# A nanobody against a Mycolicibacterium PASTA domain-containing protein

## The starting design and how it sits

The starting design is a 117-residue nanobody (VHH) modelled against a PASTA domain-containing protein from Mycolicibacterium. All structures and binding outcomes here are computer predictions, not measurements.

Target sequence: MKKLLVAAMTVGMAVASSSTAAAEPSWTMPNLVGMDLQGAQDAIQSLTRGAVWFSGSTDLTGKGRAQIIDRNWQVCTSTPAAGATITTSTAVRFGVVRDTEKCP

Starting nanobody: QVQLQESGGGLVQPGGSLRLSCAASGFLSRIKKLRWYRQAPGEEREFVAFIWTDDGDTNYADSVKGRFTISRDNGKNTLYLQMNSLKPEDTAVYFCVAIDDDGDQSWGQGTQVTVSS

Residues are numbered sequentially along each chain, not by an antibody scheme.

The nanobody's CDRs gather around the target loop running from D99 to K102. In CDR1, K33 and R35 form salt bridges with target D99, K33 also hydrogen bonds to target Q74, and K32 rests on target T100. In CDR2, F50 lies against target Q74, W52 covers target T100, E101 and K102, and D55 pairs with that lysine. Q105 in CDR3 hydrogen bonds to target D99.

Framework residues Y37, R45, F47 and D62 meet a second target loop, from N31 to D36, while framework E44 sits against a target helix near D42.

Each variant is compared with the reference, the best design up to that point, which is initially the starting design.

## CDR contacts around target D99 and T100

When K32Y+W52Q+Q105W is introduced, the predicted complex is much weaker. The model cannot place the variant reliably, so its new contacts are unknown. In the reference, all three binder positions touch the target's D99–K102 loop. Glutamine offers far less surface than W52, and the other two positions gain bulky rings, but the effects cannot be separated.

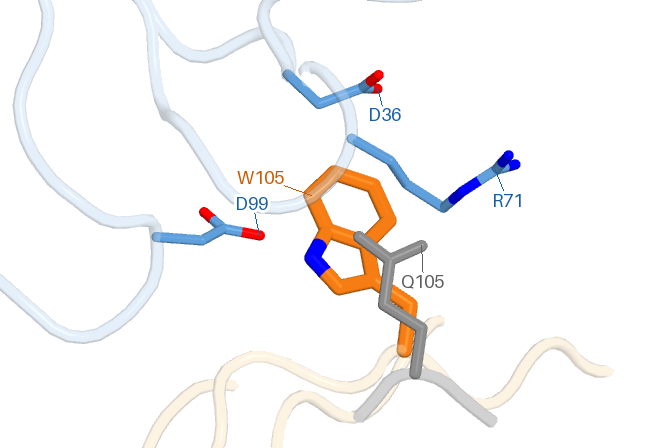
Q105W near target D36, R71 and D99, overlaid on the reference pose, with the old side chain gray, the new one orange and target residues blue. In every panel, a dashed line is a polar contact in that particular model; the text follows the consensus of the predictions, so the two can differ.

With R35P+F50L+D101P, predicted binding comes out far weaker than for the reference, and no dependable pose emerges. Proline cannot make the salt bridge from binder R35 to target D99, and leucine lacks the ring that F50 lays against target Q74. Binder D101 only grazes target T100, although either proline could distort the backbone.

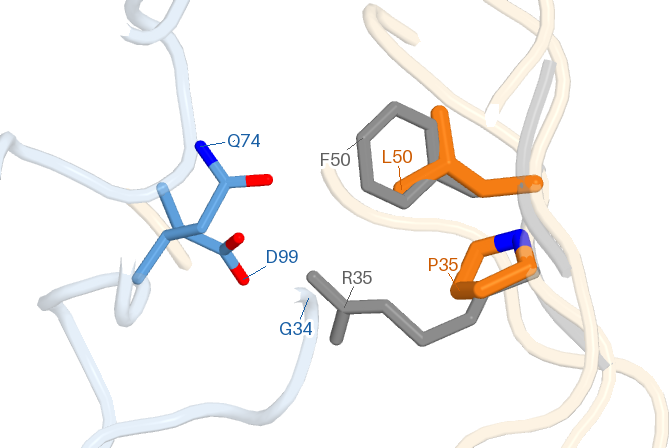
R35P and F50L overlaid on the reference pose, with target G34, Q74 and D99.

If R35Y+Q105Y were made, binding would probably be severely compromised. Both original side chains engage target D99, and the variant has no trustworthy placement. Tyrosine can donate a hydrogen bond, but it has no positive charge to replace the arginine's.

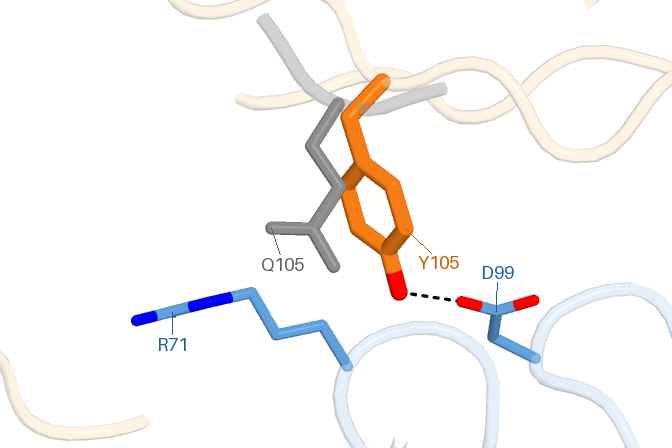
Q105Y beside target R71 and D99.

In terms of predicted binding, K32I+R35Y is a large step backward. The pose is again uncertain, leaving it unclear whether isoleucine can replace binder K32 against target T100. R35Y is shared with the previous variant, which suggests that the lost salt bridge to target D99 matters.

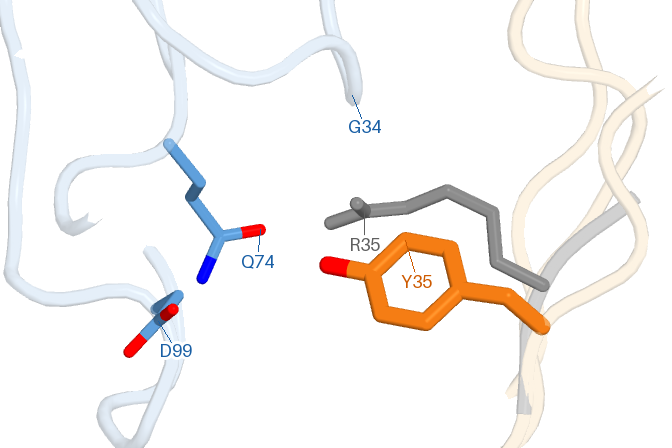
R35Y with target G34, Q74 and D99.

## CDR2 at target K102 and the margins of CDR1 and CDR3

When S29F+D55S+Q105H is introduced, the modelled complex is far weaker and has no well-defined arrangement. Binder S29 has no steady target contact to lose, whereas D55 pairs with target K102 and Q105 bonds to target D99. Serine is short and uncharged, so the missing lysine pairing is one plausible cause.

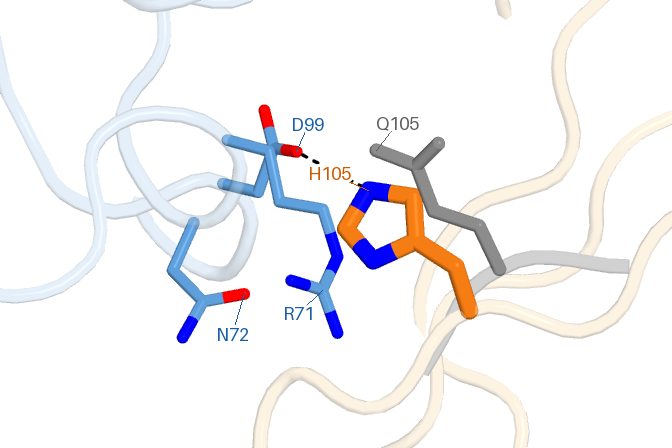
Q105H near target R71, N72 and D99.

With D55R+D57T+D101Y, computed binding falls well below that of the reference, without a reliable pose. Binder D57 and D101 only brush target K102 and T100, respectively. The substitutions remove two negative charges near the target lysine and add a positive one, which could turn attraction into repulsion.

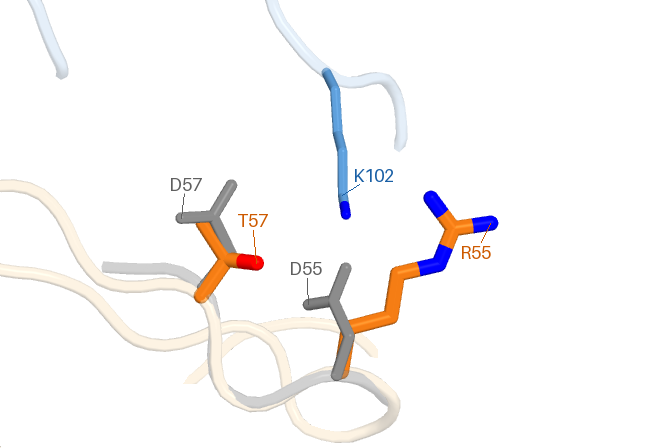
D55R and D57T overlaid on the reference pose beside target K102.

If I31F+Q105V were made, binding would probably be improved, and this variant becomes the reference. Binder position 31 makes no steady target contact before or after. Valine gives up the hydrogen bond from Q105 to target D99, and binder R45 comes close to the like-charged target R71. These contacts do not explain the gain, but they show that the Q105 bond is dispensable here.

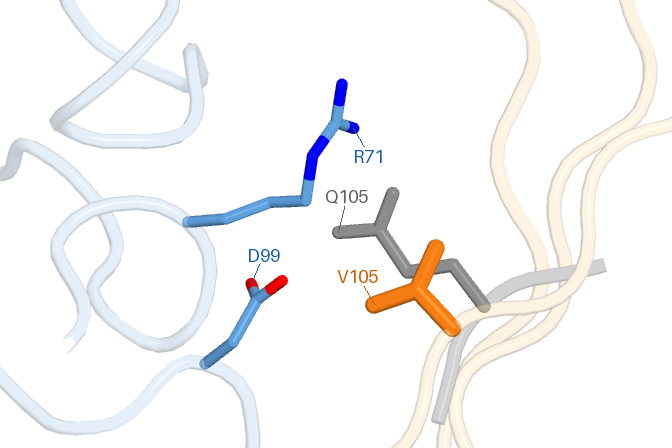
Q105V with target R71 and D99.

In terms of predicted binding, D55G+D57A+D100Y is a major setback. In the current reference, binder D55 and D57 both form salt bridges with target K102, while binder D100 scarcely reaches target T100. Glycine and alanine cannot pair with lysine, which may be why the model finds no convincing placement.

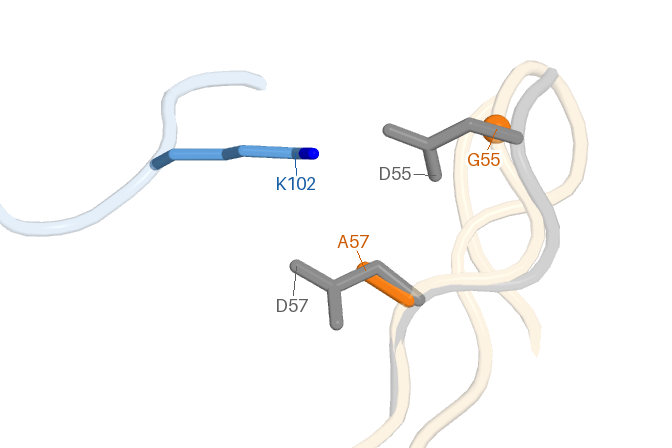
D55G and D57A overlaid on the reference pose, with target K102.

When D100I+D101E+D104L is introduced, the predicted complex is tighter, and all three substitutions are carried forward. Neither I100 nor L104 of the binder steadily contacts the target, and its E101 grazes target T100 as the aspartate did. Elsewhere, binder D102 gains a salt bridge with target R98, and the close approach of binder R45 to target R71 disappears. The benefit may be indirect, with a less acidic CDR3 settling differently beside an acidic part of the target.

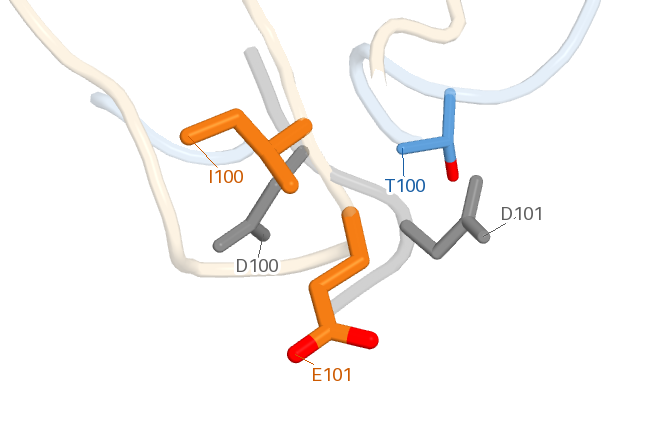
D101E and D100I near target T100.

## The three CDRs along the target's R98–K102 stretch

With K33R+D54G+G103R, predicted binding comes out much weaker, and the pose is unresolved. Binder K33 hydrogen bonds to target Q74 and holds target D99 through packing, a backbone hydrogen bond and a salt bridge. Arginine keeps the charge, but its broader tip may not fit this network. Binder D54 and G103 only skim target K102 and N72, though removing or adding a glycine could reshape their loops.

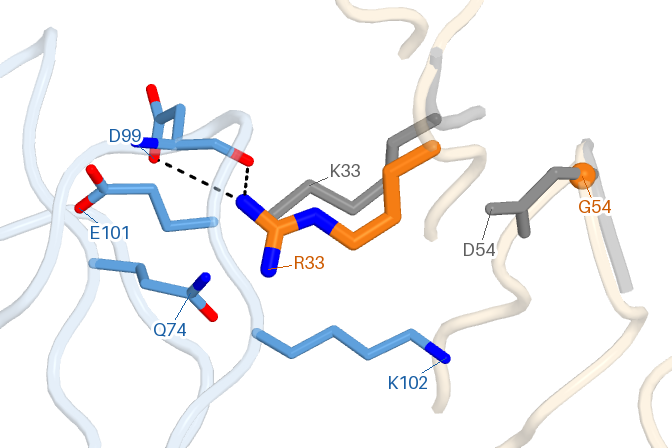
K33R and D54G with target Q74, D99, E101 and K102.

If D55N+G103Q were made, binding would probably suffer badly. The variant cannot be placed with confidence. Asparagine is about the size of binder D55 but cannot form its salt bridge with target K102, which points to charge as important. The side chain added at binder position 103, near target N72, could also contribute.

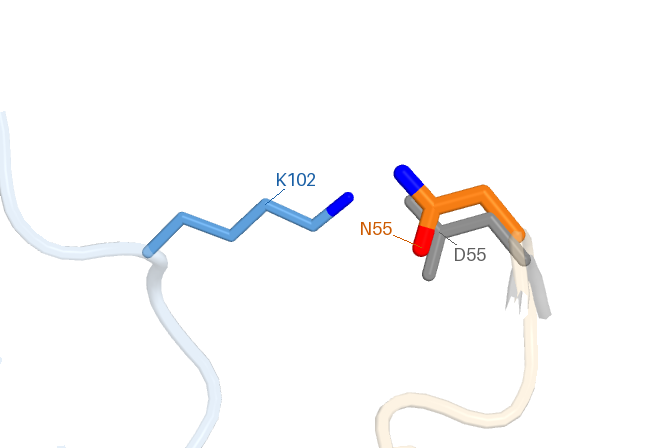
D55N beside target K102.

In terms of predicted binding, L28I+R30S+E101D is an improvement and becomes the reference. Binder positions 28 and 30 stay without steady target contacts, and position 101, back to its starting aspartate, still just brushes target T100. The new contact is binder I99 packing against target D99. A small shift of the loops could account for this, but no single substitution can be credited.

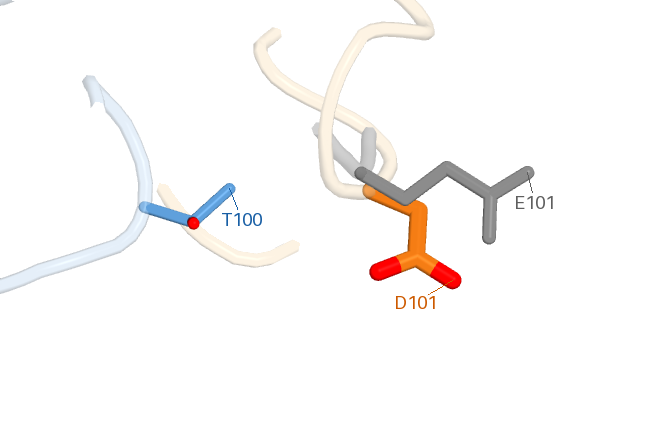
Binder substitution E101D near target T100.

When W52Q+D55E+D101L is introduced, the modelled complex is far weaker, with no reliable pose. Glutamine cannot match the broad ring that binder W52 spreads over target T100, E101 and K102. Glutamate keeps the charge of binder D55 but reaches farther, and leucine replaces a residue in only marginal contact with target T100. Lost packing is a plausible cause, although it is not isolated.

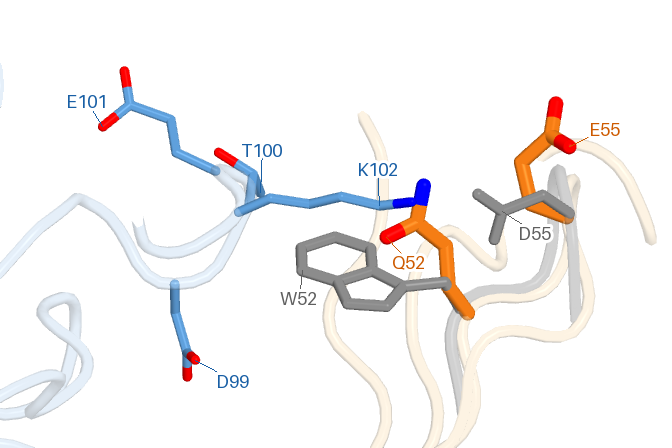
W52Q and D55E overlaid on the reference pose, with target D99, T100, E101 and K102.

With K32H+R35H+D102A, computed binding is much weaker than for the reference. Binder H32 still rests on target T100. H35, however, merely grazes target G34, where R35 bonded to that residue's backbone and paired with target D99. Binder A102 loses the salt bridge to target R98 and only brushes T100. Even the unchanged binder K33 loses its packing and salt bridge with target D99, suggesting that these charged contacts support one another.

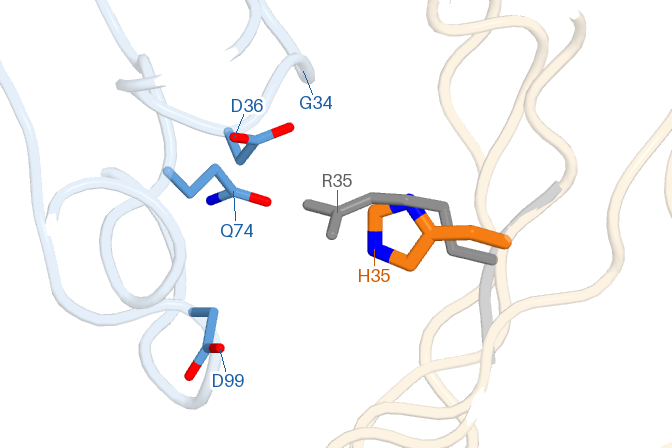
R35H with target G34, D36, Q74 and D99.

If I28L+W52Y were made, binding would probably be greatly compromised, and the model yields no firm pose. I28L restores the starting residue at a binder position with no steady target contact, making W52Y the likelier cause. Tyrosine is aromatic, but may be too small to cover target T100, E101 and K102 as tryptophan does.

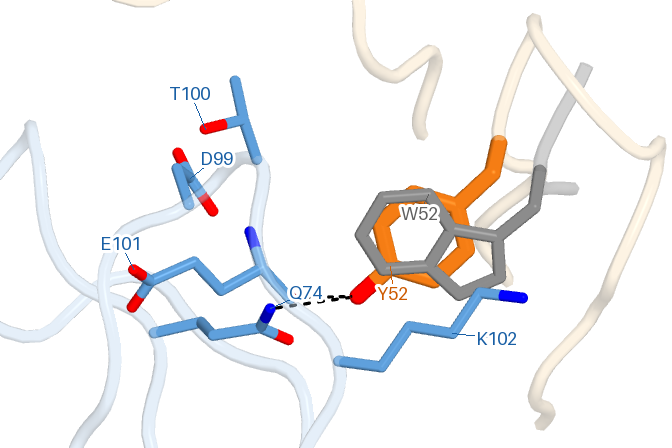
W52Y with target Q74, D99, T100, E101 and K102.

In terms of predicted binding, R35H+W52D+D55N is a long step backward, with no credible placement. It removes the binder side chains that pair with target D99 and K102, along with the ring covering T100 to K102. The new aspartate could also be repelled by target E101.

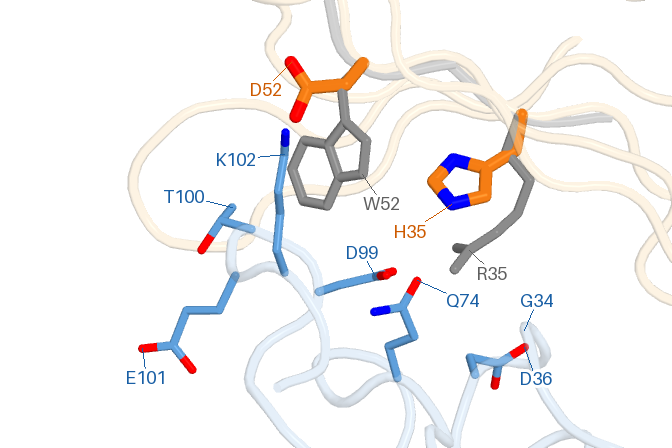
R35H and W52D overlaid on the reference pose, with target G34, D36, Q74, D99, T100, E101 and K102.

## The full interface

The best design carries L28I+R30S+I31F+D100I+D104L+Q105V. It has a confidently modelled interface and is predicted to bind far better than the starting design.

Final nanobody: QVQLQESGGGLVQPGGSLRLSCAASGFISSFKKLRWYRQAPGEEREFVAFIWTDDGDTNYADSVKGRFTISRDNGKNTLYLQMNSLKPEDTAVYFCVAIIDDGLVSWGQGTQVTVSS

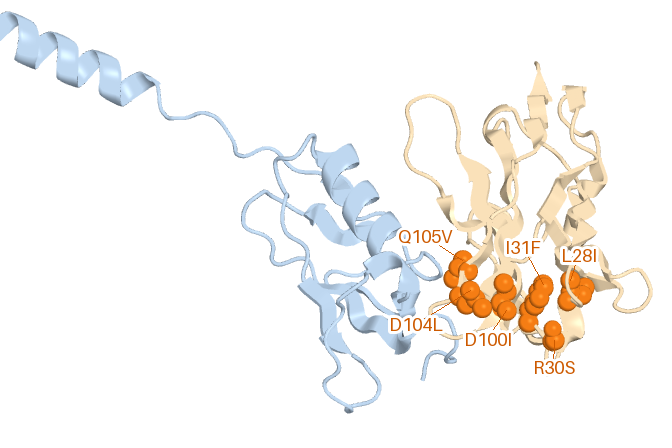
The whole final complex, with the target pale blue, the binder pale orange and side chains that differ from the start as orange spheres.

The predictions favor a binder that complements the charges along the target's R98–K102 stretch. Binder K33 and R35 supply long, positive side chains for target D99, while binder D55 and D102 supply aspartates for target K102 and R98. Binder W52 provides a large aromatic surface over target T100 to K102, supported by K32 on T100, F50 on Q74 and I99 on D99. Framework Y37, F47 and D62 hold the target's N31–D36 loop, and E44 lies on the helix, though none of these is varied.

The predictions argue against replacing binder K33, R35, W52 or D55, even with similar residues. Every variant that does so fares much worse, although always alongside other substitutions. The favored changes lie instead at the margins of CDR1 and CDR3, where the new side chains make no steady target contact. They include aliphatic residues at binder positions 100, 104 and 105, and they leave the central salt bridges and aromatic packing intact.